The target was a bacterial arsenate reductase.

Target sequence: MKKVLVLCTGNSCRSVMAEALINQLKDGYEAVSAGSFPAGYVHPKSIETLKRHGVDAGEPRSKSWDEFAGHEFDYVITVCDNAANEVCPVLMGSQTKLHWSTPDPAKAEGSDRDIEVAFDEAFNMLKTRIEQELP

Starting nanobody sequence: EVQLVESGGGLVKPGGSLRLSCAASGFTLSTAHNAWFRQAPGKEREFVSAIYWDGRTRYVDSVKGRFTISRDNAKNSLYLQMNSLRAEDTAVYYCAALQIDKRRLTPSYYWGQGTLVTVSS

Structure prediction before any mutation:
């Protein structure tokens, strides 16, 4: 069982989607997500996008990485550029670090449909990275 | 326009104290979550402390019991009281705000320019 921690500063959009994707697509992997300074809520379109693509979101929460103090992970994956430059002080051991730069879909402008498209694009980018980079 | 301006940094001996201030303009701090981060030379940025809109606080373990975050709503200012300072606290300290626009559900993160704290004999 490989343990994965997915990080984004807010833990509301991209990291929530990546967590759910890994847990559904990759047998032998267990993923959780967190942030250094969490938004405190999961963006509704994160859940809507996961459902639209047939992915079980479970009960995700926007949460601080402090909840995982003392936990060991095989992979630490940052999905936004701000998180790539942040140190996670609560992790023990050594981990494989990956960075999957993904545009923030919540900052897309336009109609509700335009934002929906941005979430679909971010979802597909994360799915591709998961398929390519997690054995 | 949202601005965060830090002040109060300087040179202090180990065991000393400093109080950092962050003046906010363009939004009301009490409607946001607020935080301090720091970055030592040649190192990645580190979360230090947060105070949420509802007043709950959070600290990285290395500063618990030594640092206190607070907010003065009348002055629209965020503070970090730093006591028992150590050499490893030397860093540029950044004020941050997370503003949530409930109509768009999009979090916005704002950062100040930083204030240097040097702890040295």
């Amino acid at each position: 069982m490989k343990k994965v921690l997915v990080l984004c500063t807010g833990n509301s959009c991209r990291s929530v989607m990546a967590e759910a994707l890994i847990n559904q697509l990759k047998d032998g992997y267990e993923a959780v997500s967190a942030g250094s300074f969490p938004a405190g809520y999961v963006h509704p379109k994160s859940i809507e996008t996961l459902k639209r693509h047939g992915v079980d979101a479970g009960e995700p929460r926007s949460k601080s990485w402090d909840e995982f103090a003392g936990h060991e992970f095989d992979y630490v994956i940052t999905v936004c550029d701000n998180a790539a430059n942040e140190v996670c002080p609560v992790l023990m051991g050594s981990q494989t670090k990956l960075h999957w730069s993904t545009p923030d879909p919540a900052k897309a402008e336009g109609s509700d449909r335009d934002i929906e498209v941005a979430f679909d694009e971010a979802f597909n980018m994360l799915k591709t990275r998961i398929e390519q980079e997690l054995p | 326009e949202v601005q965060l301006v830090e002040s109060g940094g300087g040179l202090v001996k180990p065991g000393g104290s400093l109080r950092l201030s962050c003046a906010a303009s363009g939004f009301t701090l009490s409607t946001a979550h607020n935080a301090w981060f720091r970055q030592a030379p040649g190192k990645e940025r580190e979360f230090v402390s947060a105070i949420y809109w509802d007043g709950r606080t959070r600290y990285v373990d290395s500063v618990k019991g030594r640092f206190t975050i607070s907010r003065d709503n009348a002055k629209n200012s965020l503070y970090l009281q730093m006591n028992s300072l150590r050499a490893e606290d030397t860093a540029v300290y950044y004020c941050a705000a997370l503003q949530i626009d409930k109509r768009r559900l999009t979090p916005s993160y704002y950062w100040g320019q930083g204030t240097l704290v040097t702890v040295s004999s």

All structures and outcomes described here were predicted by a model, and none was measured experimentally.

## Variant 1: A35L+R58Q+L98F+L105F

The binder bearing A35L+R58Q+L98F+L105F was predicted to underperform the parent sequence, here the starting nanobody. The mutations enlarged hydrophobic side chains in CDR1 and CDR3 and removed a positive charge from CDR2. Neither molecule could be placed reliably on the target, so no contact explained the decline.

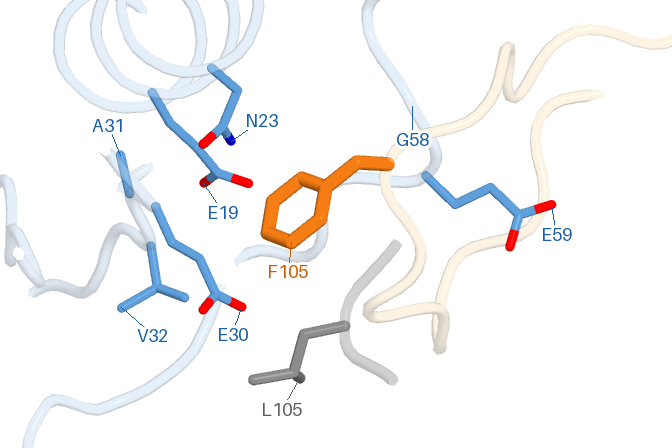
L105F near target Glu19, Asn23 and Val32, with the old binder laid onto the new pose, the old side chain gray, the new one orange and target residues blue. Here and below, any dashes link polar atoms that lie close in one sampled model; some don't hold up in repeat predictions, and the text doesn't count them.

## Variant 2: H33N+S108K

By the model's reckoning, the H33N+S108K variant was a weaker binder than the parent sequence. An amide replaced an imidazole in CDR1, and a long, positive side chain replaced a serine in CDR3. The binding mode stayed uncertain, leaving the cause open, and the starting sequence was kept.

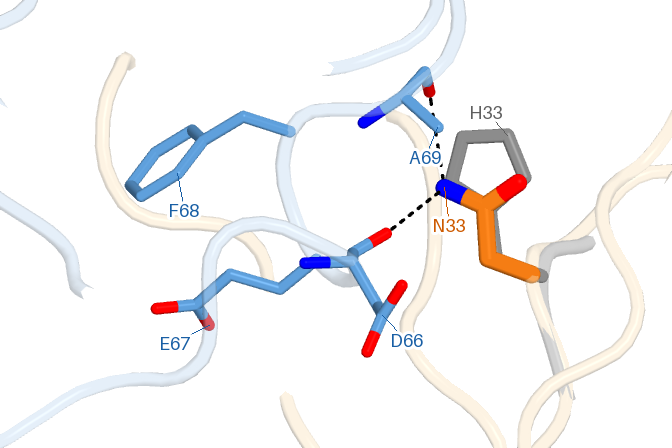
H33N beside target Asp66, Glu67 and Phe68, with the old binder superimposed on the new pose.

## Variant 3: Y52P+Y59R+L98N+S108D

With Y52P+Y59R+L98N+S108D in place, predicted binding was weaker than for the parent sequence. CDR2 gave up two aromatic rings, while CDR3 became more polar and gained an acidic group. Again there was no dependable interface to interpret, and the mutations were dropped.

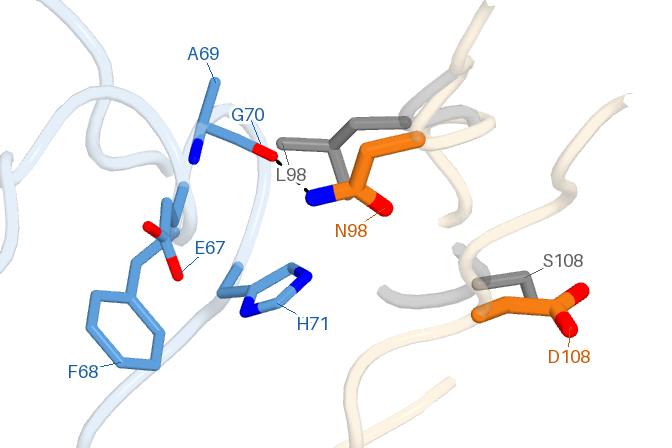
L98N and S108D near target Glu67, Phe68 and His71, with the old binder laid onto the new pose.

## Variant 4: K102L+L105S+T106R+P107H

The binder bearing K102L+L105S+T106R+P107H far outperformed the parent sequence in the predictions. Where the parent had no settled position, this variant set CDR3 against the target loop around Tyr41. Binder Leu102 packed on that tyrosine, and Arg106 grazed it. Binder His107 lay against target Ala39 and Tyr41 and hydrogen-bonded to the latter. Binder Ser105 rested on target Pro44, with its backbone hydrogen-bonded to target His43.

Leucine offers a tyrosine ring a nonpolar partner, and histidine can combine ring packing with hydrogen bonding, whereas proline has no hydrogen bond donor. Either could have helped, but no mutation was tested alone. All four were carried forward as the new parent sequence.

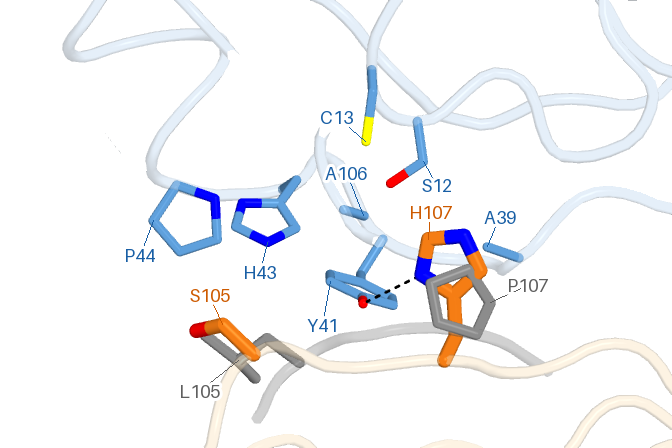
P107H and L105S with target Ala39, Tyr41, His43 and Pro44.

## Variant 5: S105L+H107P

The model judged the S105L+H107P variant a much weaker binder than the parent sequence. Restoring these starting residues removed the serine next to target His43 and Pro44 and the histidine on target Ala39 and Tyr41, and the pose became uncertain again. Binder Leu102 and Arg106 were therefore insufficient by themselves. Ser105, His107 or the pair mattered, and both were retained.

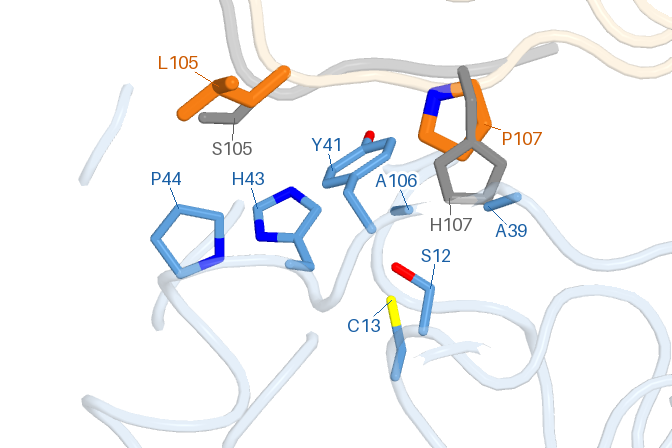
H107P and S105L with target Ala39, Tyr41, His43 and Pro44.

## Variant 6: H33V+R58Y

With H33V+R58Y in place, computed binding was far weaker than for the parent sequence. In the parent, binder His33 packed on target Phe37. Binder Arg58, in CDR2, formed a salt bridge with target Asp66 and hydrogen bonds to target Ser64 and the Ser36 backbone.

The variant had no reliable placement and was set aside. Tyrosine cannot supply the charge for a salt bridge, a plausible cause, although losing the histidine ring may also have contributed.

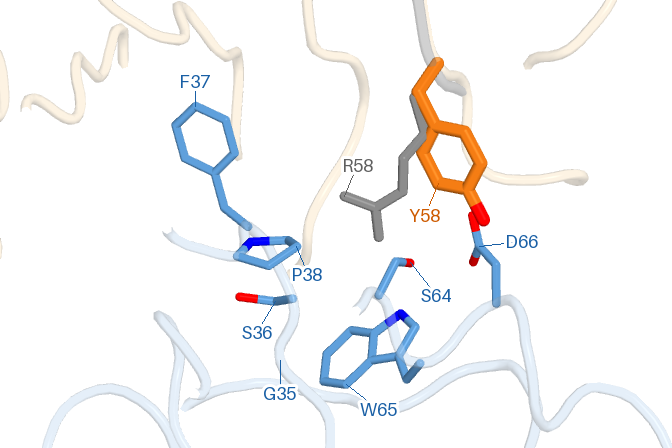
R58Y near target Ser36, Ser64 and Asp66, with the variant laid onto the parent's pose.

## Variant 7: R58S+L102V

The binder bearing R58S+L102V was predicted to fall far short of the parent sequence. Serine is neutral and probably too short to span target Ser36, Ser64 and Asp66 as the arginine had. Valine likewise has less reach than the leucine that had met target Tyr41. No convincing complex emerged, and the parent stood. The result again suggested a role for binder Arg58 without isolating it.

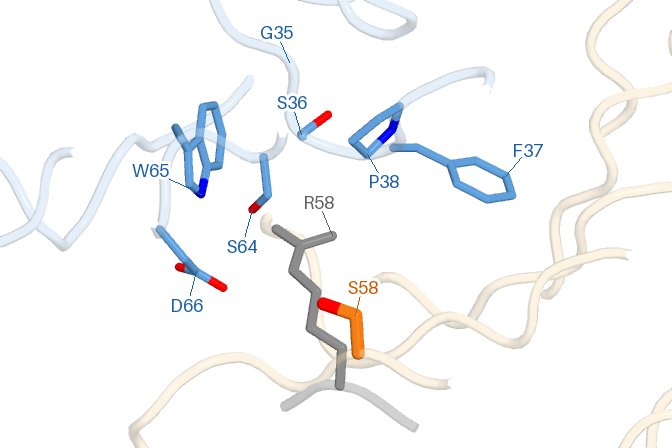
R58S with target Ser36, Ser64 and Asp66.

## Variant 8: H33I+N34W+A35W+H107I

By the model's estimate, the H33I+N34W+A35W+H107I variant was a far weaker binder than the parent sequence. In the parent's CDR1, His33 and Ala35 packed against target Phe37, while Asn34 only brushed it. Two tryptophans may have crowded this region or disturbed the nanobody's fold. In CDR3, isoleucine also removed the imidazole that had hydrogen-bonded to target Tyr41. The variant lacked a trustworthy pose to distinguish these explanations and was discarded.

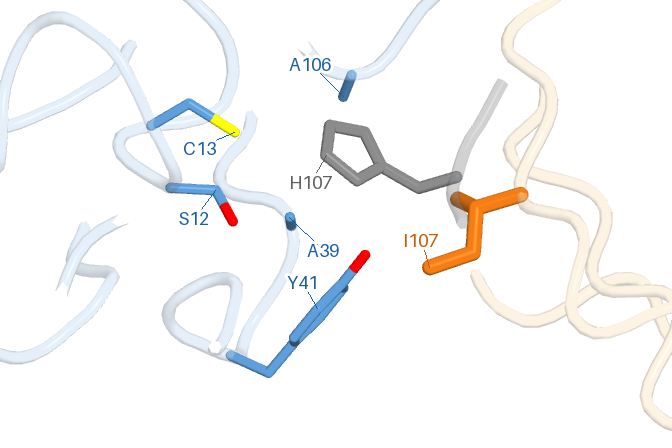
H107I near target Ala39 and Tyr41, with the variant superimposed on the parent's pose.

## Variant 9: A50V+I100D

With A50V+I100D in place, modelled binding was much weaker than for the parent sequence. Binder Ala50 had sat against target Phe37, and binder Ile100 against target Tyr41. A branched valine may have taken space needed by the first ring, while aspartate put a charge where the second had found a hydrophobic surface. The model could no longer position the binder with confidence, and neither mutation was kept.

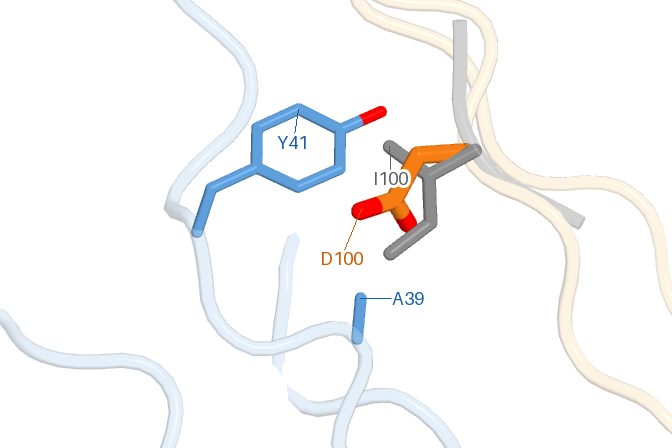
I100D near target Ala39 and Tyr41, with the variant laid onto the parent's pose.

## Variant 10: N34Y+Y109P

The binder bearing N34Y+Y109P underperformed the parent sequence by a wide predicted margin. Binder Asn34 had made only glancing contact with target Phe37. Binder Tyr109, by contrast, had packed on target Thr9, Gly10 and Phe37 and hydrogen-bonded to the Phe37 backbone.

Proline removes both ring and hydroxyl and constrains the main chain, making it a likely reason the pose dissolved, though added bulk at position 34 could not be excluded. The parent was unchanged.

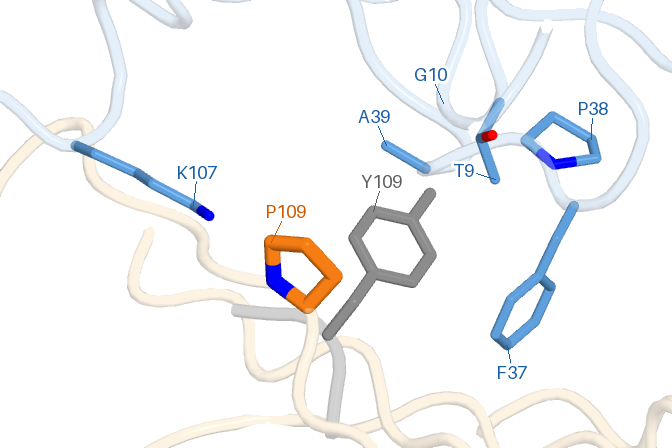
Y109P with target Thr9, Gly10 and Phe37.

## Variant 11: S105D+Y109M

As the model saw it, the S105D+Y109M variant was a much weaker binder than the parent sequence. Here the complex remained interpretable. Binder Asp105 preserved the serine's backbone hydrogen bond to target His43 and its packing on Pro44. Binder Met109 still touched target Phe37 but lost the hydrogen bond to its backbone and the contacts with Thr9 and Gly10. Elsewhere, binder Tyr52 gained packing on target Phe37, and binder His107 lost contact with target Ala39.

The pattern pointed toward Y109M, suggesting that hydrophobicity alone could not replace the tyrosine, although the new charge at 105 may have had its own cost. Both mutations were rejected.

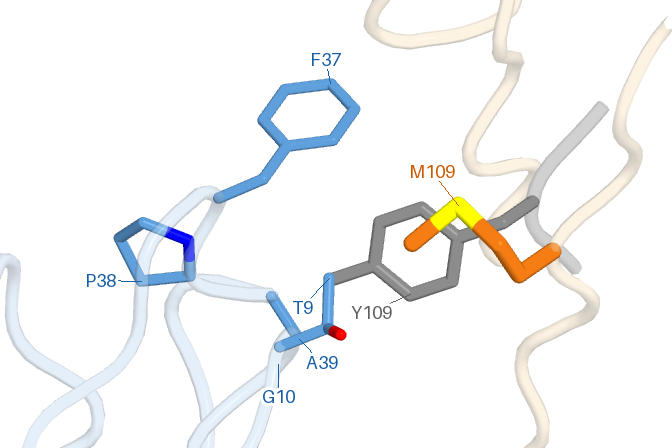
Y109M with target Thr9, Gly10, Phe37 and Ala39.

## Variant 12: R56S+I100V

With R56S+I100V in place, predicted binding was stronger than for the parent sequence. Binder position 56 made no consistent target contact as either arginine or serine. Val100 preserved the isoleucine's packing on target Tyr41, and the backbone of binder Ser105 gained a hydrogen bond to that tyrosine.

A smaller side chain that stayed hydrophobic, unlike the earlier aspartate, may have let CDR3 settle more closely, but an indirect effect of R56S was also possible. This variant became the parent sequence.

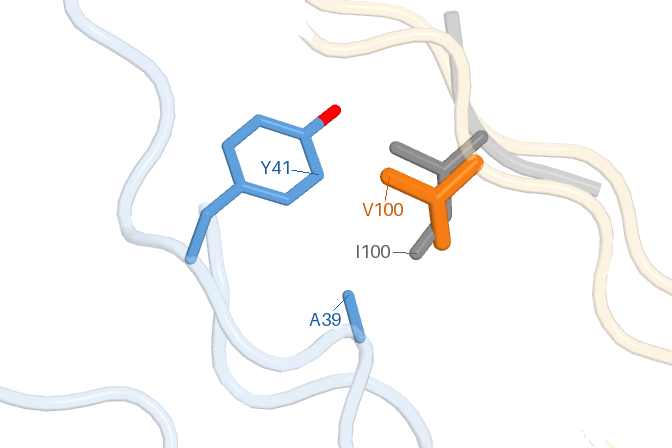
I100V with target Ala39 and Tyr41.

## Variant 13: N34D+A35V+L102F+S105Y

The binder bearing N34D+A35V+L102F+S105Y was computed to perform far worse than the parent sequence. Three binder side chains grew at existing contacts: position 35 at target Phe37, 102 at target Tyr41, and 105 at target Tyr41, His43 and Pro44. Position 34, on the fringe of target Phe37, became charged. Overcrowding was a reasonable guess, but there was no well-defined complex to confirm it, and the parent was retained.

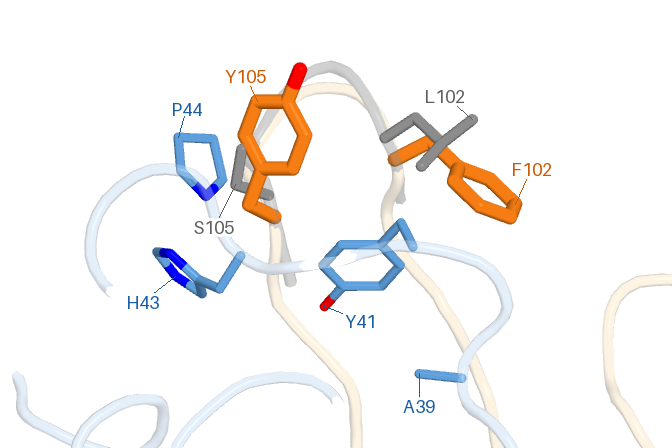
S105Y and L102F with target Tyr41, His43 and Pro44.

## Variant 14: A32Y+W53I

By the model's reckoning, the A32Y+W53I variant was a far stronger binder than the parent sequence. Neither position 32 in CDR1 nor position 53 in CDR2 held a steady target contact before or after. Elsewhere, binder Arg58 exchanged its hydrogen bond to target Ser64 for packing. The binder's own Phe37 lost contact with target Ser36, as did binder Val60 with target Pro89.

These shifts did not explain so large a gain, which may instead have come from changes in the shape of the binder's loops. Both mutations entered the parent sequence.

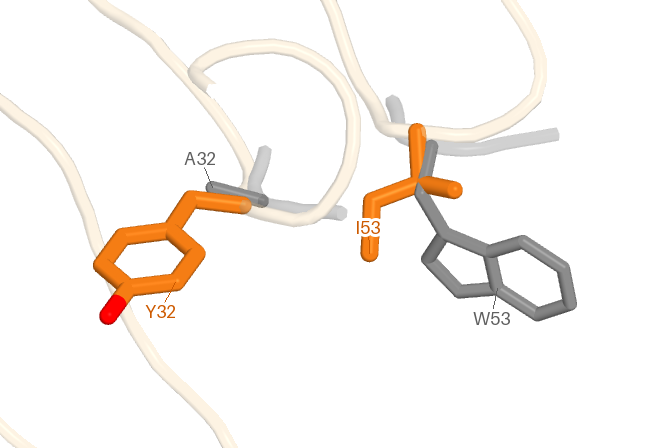
A32Y and W53I, with no target residue close enough to be drawn.

## Variant 15: R58T+H107L

With R58T+H107L in place, binding was expected to be far weaker than for the parent sequence. Threonine lacked the charge and length with which binder Arg58 had engaged target Asp66, Ser36 and Ser64. Leucine might have packed on target Ala39 and Tyr41, but could not reproduce the side-chain hydrogen bond from binder His107 to Tyr41. Either loss could have accounted for the uncertain pose, and the variant was dropped.

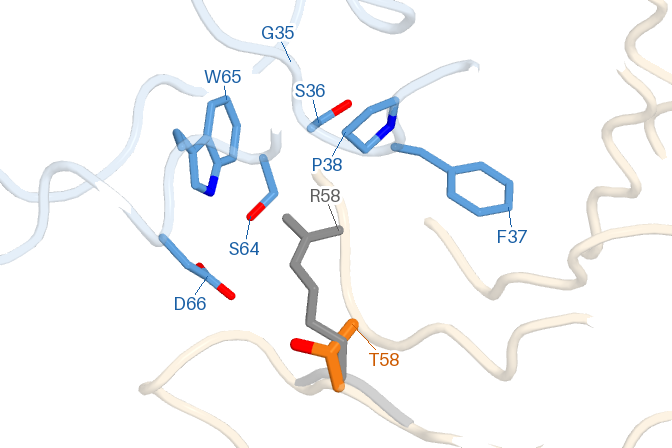
R58T near target Ser36, Ser64 and Asp66, with the variant laid onto the parent's pose.

## The resulting design and the target's preferences

Variant 14 was the best overall and was predicted to bind far better than the start. It carried A32Y+W53I+R56S+I100V+K102L+L105S+T106R+P107H.

Final sequence: EVQLVESGGGLVKPGGSLRLSCAASGFTLSTYHNAWFRQAPGKEREFVSAIYIDGSTRYVDSVKGRFTISRDNAKNSLYLQMNSLRAEDTAVYYCAALQVDLRRSRHSYYWGQGTLVTVSS

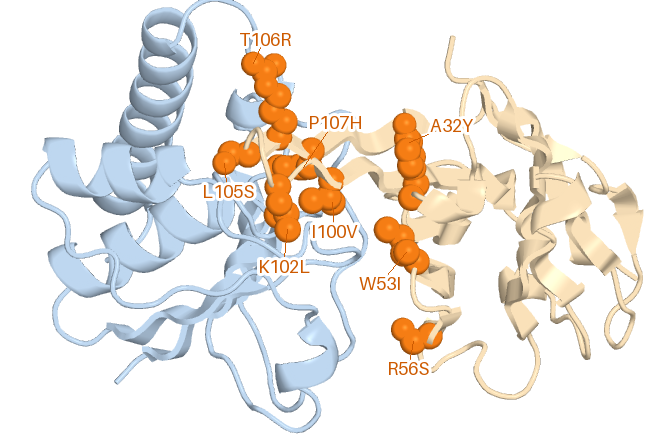
The whole final complex, with the target pale blue, the binder pale orange and side chains that differ from the start as orange spheres.

The predictions favored a binder built around two aromatic loop residues of the target, Phe37 and Tyr41. Target Phe37 was surrounded by the binder's small Ala35 and Ala50 together with His33, Phe37, Tyr52, Leu98 and Tyr109. Tyrosine suited position 109, where it also reached target Thr9 and hydrogen-bonded to the target backbone. Target Tyr41 was best served by aliphatic side chains at binder positions 100 and 102, a histidine at 107 that could both pack and hydrogen-bond, and backbone hydrogen bonds from 106 and 107.

Around this core, the favored design had a small serine at 105 beside target His43 and Pro44, and a long, positive arginine at 58 paired with target Asp66. Its framework also contributed, with Glu44, Arg45 and Glu46 lying along target Asn85 to Val87 and binder Phe47 resting on target Ser36. Binder Tyr32 and Ile53 were favored as a pair despite making no steady target contact.

Although mutations were always tested in combination, the predictions argued against replacing binder Arg58, His107 or Tyr109, adding bulk at 34, 35, 50, 102 or 105, or placing a negative charge at 100.